# Reading a nanobody interface, one change at a time

The surface this nanobody covers is a largely hydrophobic patch of helices and adjoining loops on a putative acyl carrier protein from Actinomycetes.

Target sequence: MTTTSGRPDPTGTTPTADEVAGELLGFLEDRTKTTWERDQDLFAVGGMSSLFAMQLVVHLEKTYGIVISGADLMLDNFRTVDAMVRLVGRLAAPGEATGHAGG

Starting nanobody: EVQLVESGGGLVQPGGSLTLSCAASGFTFSTSVMAWYRQAPGKKRELVAGINENGDTLYMDSVKGRFTISRDNAKNSVYLQMNSLRAEDTAVYYCARFQGYRDTGILEYHWGQGTLVTVSS

The two are predicted to dock like this:
């Protein structure tokens, strides 16, 4: 049984940096009721709580099928949308271009 | 140093209930983010529930409505009330401290030794 509706399923595609950024900006706006910039520090003074940092870890792991552990749990990797985009790109990519079958 | 000691695991029938407890020491508990993770045989460790200093919570989807995380800052303890247990909930449950950013720039987990929950008829 396949589950296809409304989910970022990696079937046949790896999300682009812009797609990851858009998804994260939407997630942040929904949760905070605030529009964010990609380079805006989410954890500046008066910023989001440590539980929100855990929510970001869980959200990224679930949405992109990745594991974030060890050194990847540095706050700098979650401080901005752009940082998280780089983190996702690094962890979702196996280091090989396996999708280069002409298409 | 940081110590997290879980208790309350055991054998329980499907549909049953258990309460897990975690006694914490070696850090300022009242300002910590605490969590329960679990690891079933052959699976990777996964977040079950988390709670921050203000009592805000989060849960994985499969346990929402069945599990409740809570904390008692006077006892330096965090709890997981597990109701309507299923075979799929069988796992070792770990108490975790998520060392928050708080201007240090470090996100770090500290783990307990785990307590086994077996849901079997």
């Amino acid at each position: 049984m396949t589950t296809t509706s409304g989910r970022p399923d990696p079937t046949g595609t790896t999300p682009t940096a812009d797609e990851v950024a858009g998804e994260l900006l939407g997630f942040l706006e929904d949760r905070t009721k605030t529009t964010w910039e990609r380079d805006q520090d989410l954890f500046a003074v008066g910023g989001m709580s440590s539980l929100f940092a855990m929510q970001l870890v869980v959200h990224l792991e679930k949405t992109y099928g990745i594991v974030i552990s060890g050194a990847d749990l540095m706050l700098d990797n979650f401080r901005t949308v752009d940082a998280m985009v780089r983190l996702v790109g690094r962890l979702a990519a196996p280091g090989e271009a396996t999708g280069h079958a002409g298409g | 140093e940081v110590q997290l000691v879980e208790s309350g695991g055991g054998l329980v029938q499907p549909g049953g209930s258990l309460t897990l407890s975690c006694a914490a020491s070696g850090f300022t508990f009242s300002t910590s983010v605490m969590a329960w993770y679990r690891q079933a045989p052959g699976k990777k460790r996964e977040l079950v529930a988390g709670i921050n200093e203000n009592g805000d919570t989060l849960y994985m989807d499969s346990v929402k409505g069945r599990f409740t995380i809570s904390r008692d800052n006077a006892k330096n303890s965090v709890y997981l009330q597990m109701n309507s247990l299923r075979a799929e909930d069988t796992a070792v449950y770990y108490c975790a401290r998520f060392q928050g950013y708080r201007d240090t720039g470090i996100l770090e987990y500290h783990w307990g030794q785990g307590t086994l929950v077996t849901v079997s008829s």

Every structure here, and every gain, loss or tie, is computed rather than measured. Each step alters the current lead, the best design so far, and its changes carry forward only if it takes over. Numbering runs sequentially along each chain, not by an antibody scheme. Residues belong to the binder unless marked as the target's, and CDR1 to CDR3 are its binding loops.

## 1. Y101R/Y109F

In CDR3, Y101 rests on target F43, S50 and L75, and Y109 on target L73. What happens when they become arginine and phenylalanine?

The variant is a poorer predicted binder, with no reliable placement on the target. Either a charge beside hydrophobic residues or the missing hydroxyl at 109 could be responsible.

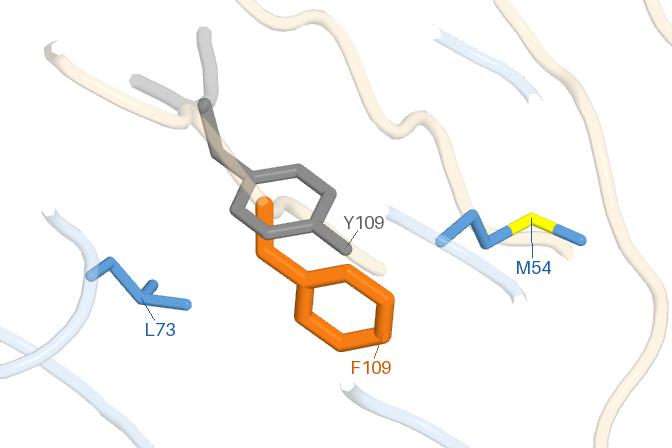
Y109F near target M54 and L73, with the old side chain gray, the new one orange and target residues blue. In every panel, a dashed line is a polar contact in that particular model; the text follows the consensus of the predictions, so the two can differ.

## 2. G105A/L107T

The backbones of G105 and L107 in CDR3 hydrogen-bond to those of target L75 and L73, respectively, and L107 nestles against target L73, M74, L75 and F78. How do alanine and threonine compare?

The pair is probably disfavored by the calculation, and its binding position is uncertain. Small, polar threonine may cover this greasy patch less well, though the alanine could also matter.

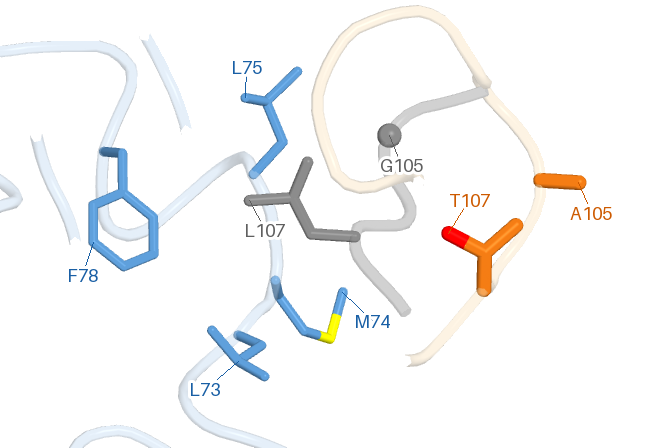
G105A/L107T laid onto the earlier pose, beside target L73, M74, L75 and F78.

## 3. N52M

N52 in CDR2 lies against target L51. Does hydrophobic methionine suit that neighbor?

The calculation strongly disfavors it and finds no dependable pose. The longer chain may not fit, or the site may need a polar group.

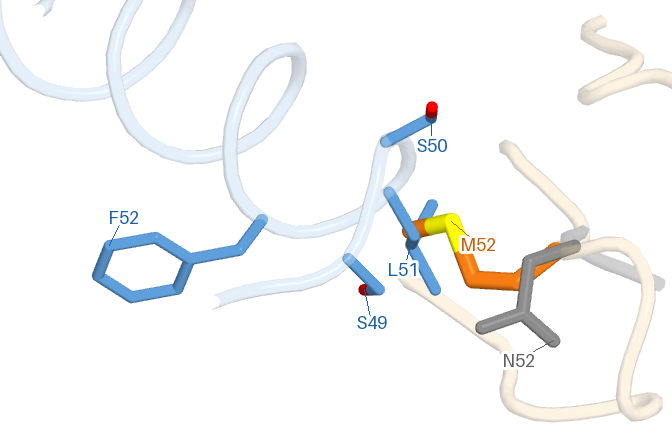
N52M laid onto the earlier pose, near target S49, S50, L51 and F52.

## 4. N52D

What if the same N52, against target L51, becomes aspartate, similar in size but negatively charged?

This is a far better predicted binder and becomes the current lead. D52 still touches target L51, so the contacts do not explain the gain. The charge may suit the nearby start of a target helix, where backbone NH groups tend to be exposed.

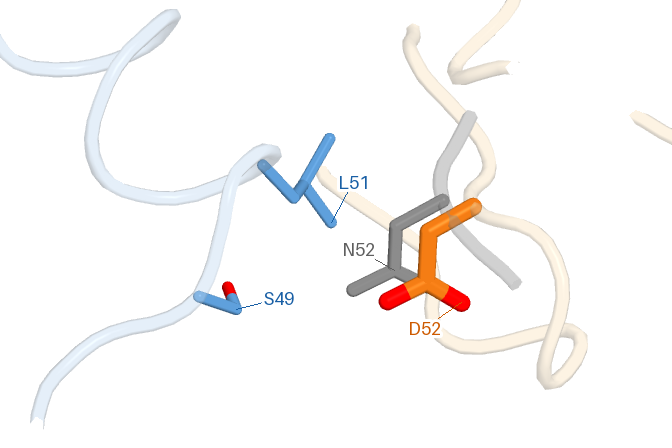
N52D beside target S49 and L51.

## 5. D56I/Y109V

D56 in CDR2 only grazes target L51, while Y109 now lies on target M54 and L73. How do branched aliphatic residues fare here?

They make a far poorer predicted binder that cannot be placed with confidence. Valine may fall short of the surface tyrosine covers, but losing the charge at 56 could contribute too.

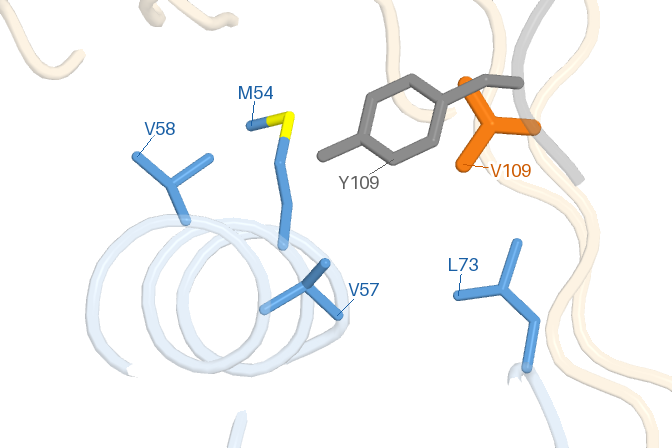
Y109V near target M54, V57, V58 and L73.

## 6. V33M

V33 in CDR1 sits against target S50, L51 and M54. What does a longer, flexible side chain do?

It is strongly disfavored by the calculation. M33 meets the same residues, but the binder shifts: Y101 gains contact with target L75, and L107 loses target M74. The extra length seems to displace a close fit.

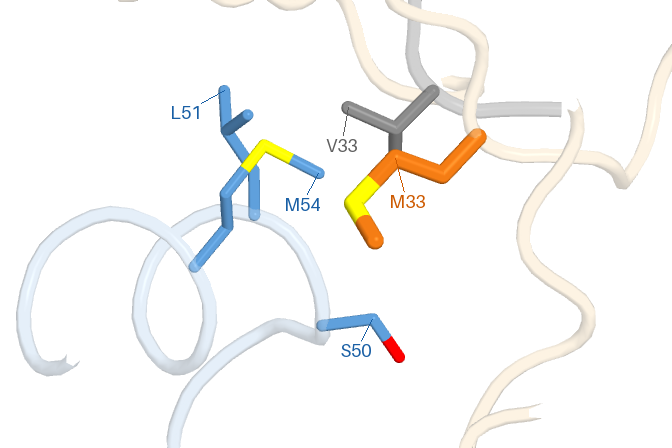
V33M against target S50, L51 and M54.

## 7. I51E/D52F

In CDR2, I51 brushes target L51 and D52 rests against it. What follows from glutamate and phenylalanine in their places?

The result is a much poorer predicted binder with no settled pose. Bulk at 52 may be the trouble, as with methionine, or glutamate may disturb the loop's own packing.

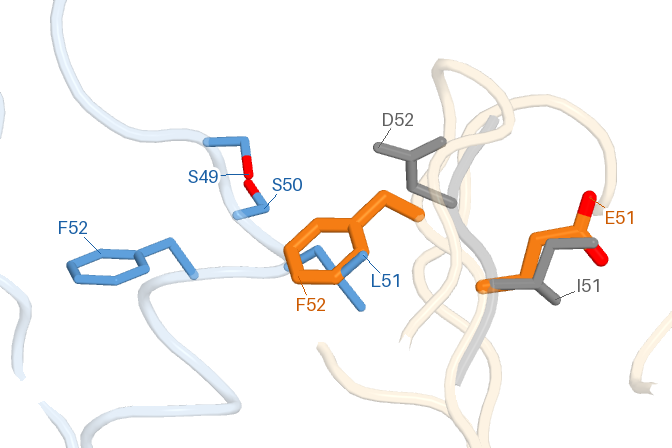
I51E/D52F laid onto the earlier pose, near target S49, S50, L51 and F52.

## 8. L107I

L107 contacts target L73, M74, L75 and F78 and bonds to the backbone of target L73. Does its isomer behave differently?

The calculation disfavors isoleucine. I107 keeps the packing partners but loses the hydrogen bond, perhaps because branching next to the backbone alters how the loop lies.

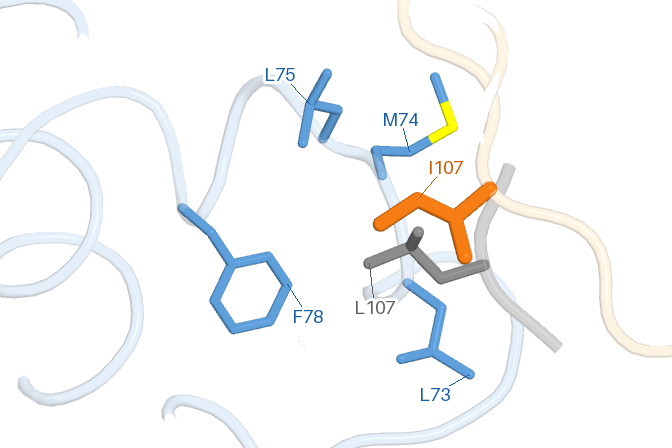
L107I among target L73, M74, L75 and F78.

## 9. G105I

G105 holds target L75 through a backbone hydrogen bond. What comes of adding a hydrophobic side chain?

The variant is a far poorer predicted binder. The bond survives, but the pose moves and L107 parts from target M74. This stretch probably needs glycine's small size or backbone freedom.

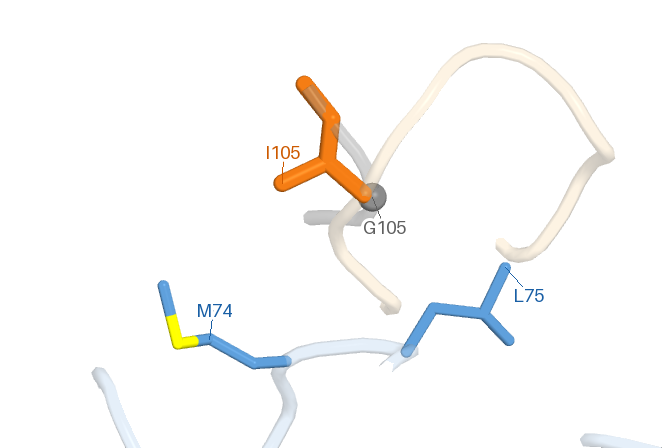
G105I beside target M74 and L75.

## 10. V33L/D52W

V33 touches target S50, L51 and M54, and D52 also meets target L51. How does enlarging both turn out?

The calculation heavily disfavors the pair and yields no trustworthy pose. Crowding around target L51 would agree with earlier steps, although neither change is isolated here.

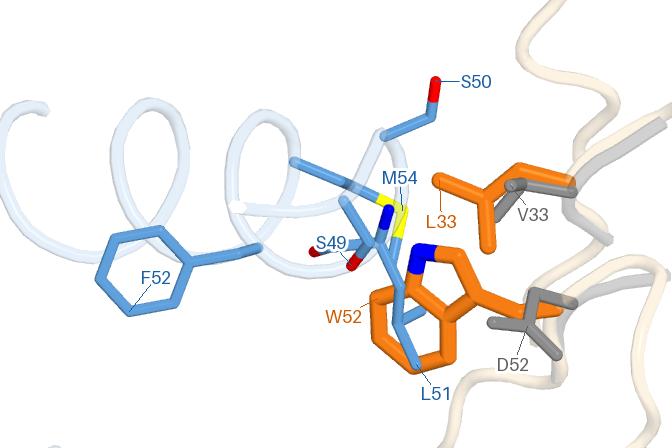
V33L/D52W laid onto the earlier pose, near target S50, L51 and M54.

## 11. V33I/F98V

V33 covers target S50, L51 and M54, while F98 in CDR3 covers target A53 and M54. What if the first grows and the second shrinks?

A far poorer predicted binder results. In a shifted pose, I33 retains only target S50 and V98 only target M54. I106 reaches target F43, A53 and V57, but G105 and L107 lose their backbone bonds, and L107 leaves target L73. The new packing apparently cannot repay those losses.

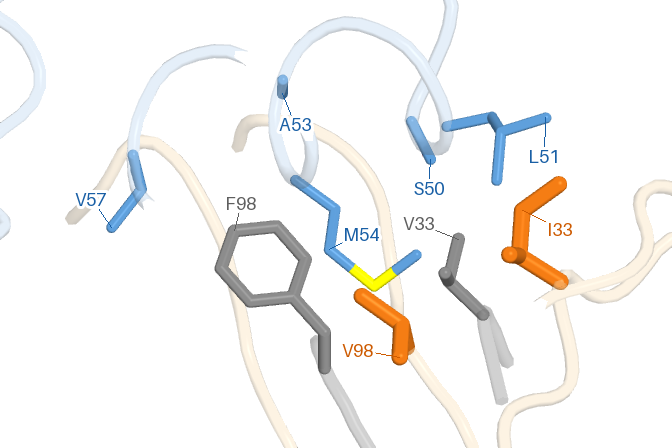
V33I/F98V near target S50, L51, A53, M54 and V57.

## 12. L58V/I106V

L58 in CDR2 leans on target Q55, and I106 in CDR3 on target M74. What is the effect of trimming each to valine?

The pair is favored by the calculation and becomes the current lead. Binder V58 touches target L51 as well as Q55, while V106 keeps target M74. A snugger fit against the helix is plausible, but the credit cannot be divided.

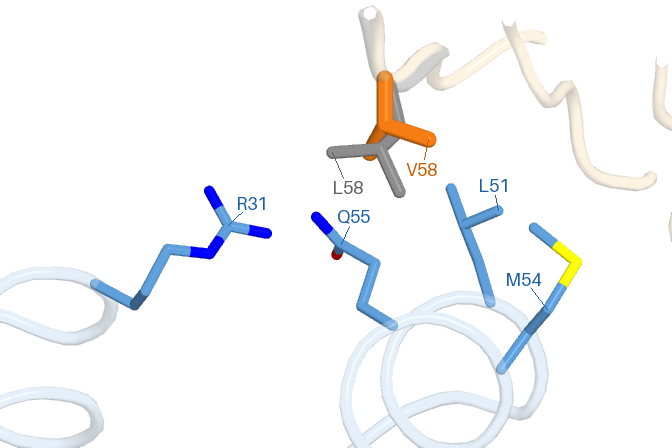
L58V near target R31, L51, M54 and Q55.

## 13. V106A

V106 rests on target M74. Does shortening it to alanine matter?

The calculation rates the two about equally, so V106 stays. A106 only skims target L73 and M74, suggesting that this side chain's packing contributes little.

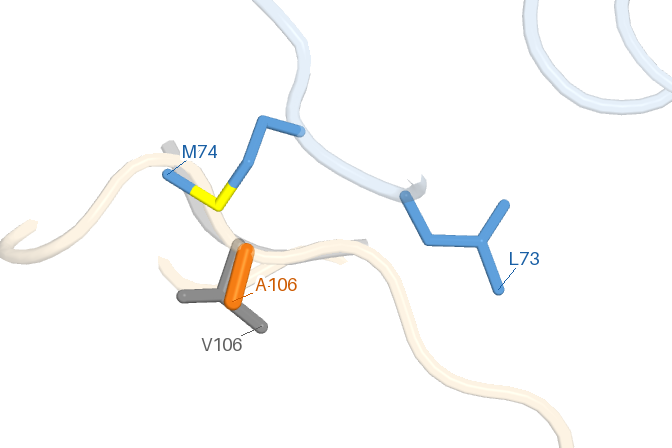
V106A beside target L73 and M74.

## 14. F98Q

The ring of F98 lies over target A53 and M54. How does polar glutamine do there?

It gives a much poorer predicted binder. Q98 keeps only target M54, and as the binder moves, Y101 meets target F43 and L107 loses target M74. An amide is probably a weak substitute for a broad ring on this nonpolar surface.

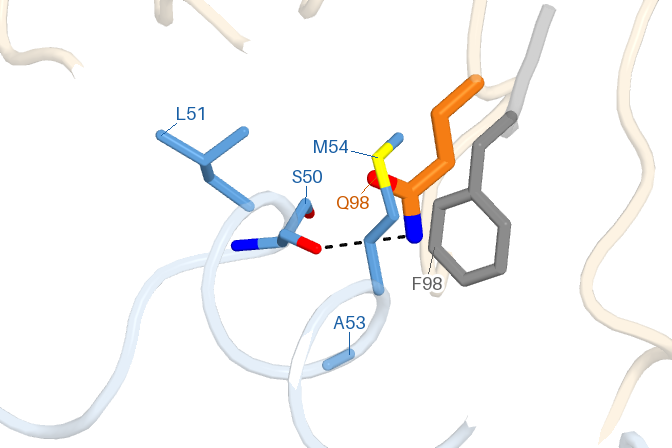
F98Q near target S50, L51, A53 and M54.

## 15. G105F

G105 still bonds to the backbone of target L75. What does an aromatic ring bring to this position?

The change is strongly disfavored by the calculation. F105 loses the bond and hardly reaches target L75, although Y101 gains contact with target F43 and a hydrogen bond to the backbone of target M48. Again, the loop appears to depend on glycine.

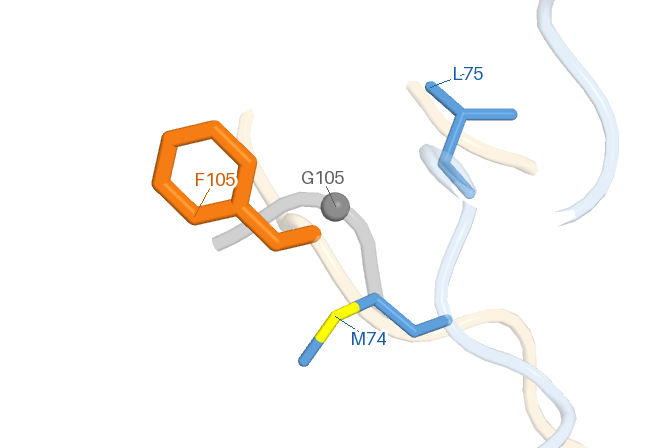
G105F beside target M74 and L75.

## 16. G100V

G100 in CDR3 has no consistent contact with the target. What happens when this glycine becomes valine?

The variant is a better predicted binder and takes over as the current lead. V100 settles against target S50 and L75, R102 hydrogen-bonds to the backbone of target M48, and Y109 loses target M54. Valine likely fills unused space and may also steady the loop.

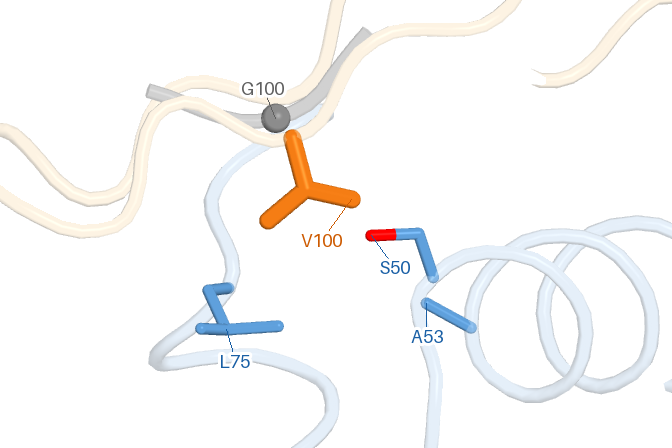
G100V near target S50, A53 and L75.

## 17. R102F

R102 in CDR3 now bonds to the backbone of target M48. How does phenylalanine compare?

It is about as good a predicted binder, and R102 remains. F102 gives up the bond and lies against target L75, so one interaction may offset the other.

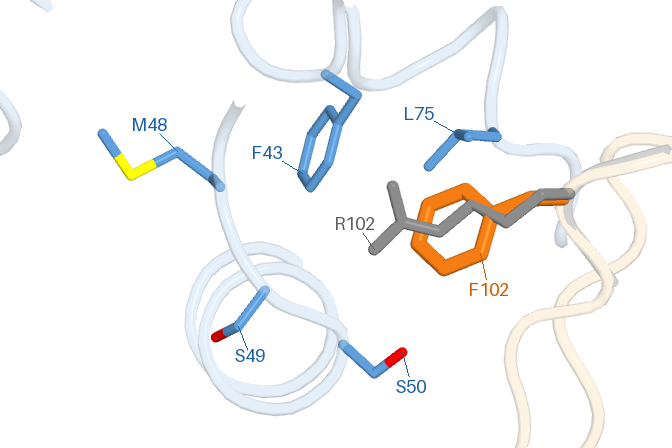
R102F near target F43, M48, S49, S50 and L75.

## 18. L107Y

L107 sits among target L73, M74, L75 and F78, with its backbone bonded to target L73. What does the larger tyrosine do?

The calculation strongly disfavors it. Y107 keeps the bond and contact with target L73, L75 and F78, adds target F43, A53 and V57, and loses target M74. The contacts alone do not explain so large a drop, but a crowded ring or buried hydroxyl might.

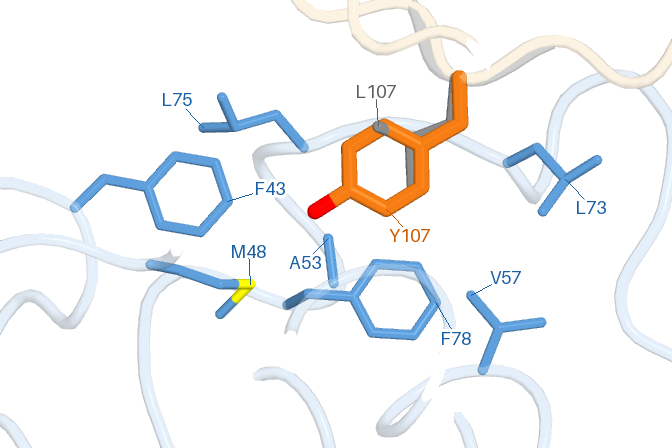
L107Y among target F43, A53, V57, L73, L75 and F78.

## What this target wants

The best design comes from step 16 and carries N52D/L58V/G100V/I106V. It is a far better predicted binder than the start, with a confidently modelled interface.

Final sequence: EVQLVESGGGLVQPGGSLTLSCAASGFTFSTSVMAWYRQAPGKKRELVAGIDENGDTVYMDSVKGRFTISRDNAKNSVYLQMNSLRAEDTAVYYCARFQVYRDTGVLEYHWGQGTLVTVSS

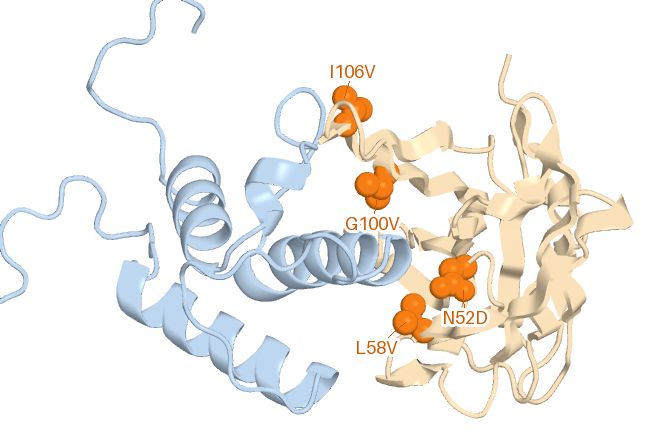
The final complex, with the target pale blue, the binder pale orange and side chains that differ from the start as orange spheres.

Along the helix bearing target L51 and M54, the predictions favor compact V33, aromatic F98 and short, acidic D52, the clearest single gain. A35 and framework L47 also cover target M54, though neither is varied. Valine at binder position 58 is favored in combination with I106V.

Around target L73 to F78, they favor glycine at 105 and leucine at 107, which pair with the target's backbone while the leucine fills a hydrophobic patch. A small hydrophobic side chain at 100 adds useful packing. Positions 102 and 106 are more forgiving, accepting phenylalanine and alanine, respectively.

The predictions argue against extra bulk at 33, 52 and 105, removing the ring at 98, and reshaping L107. Replacing Y109 is disfavored too, but is tested only alongside other changes. Added contact appears to help where there is room for it and the existing fit is preserved.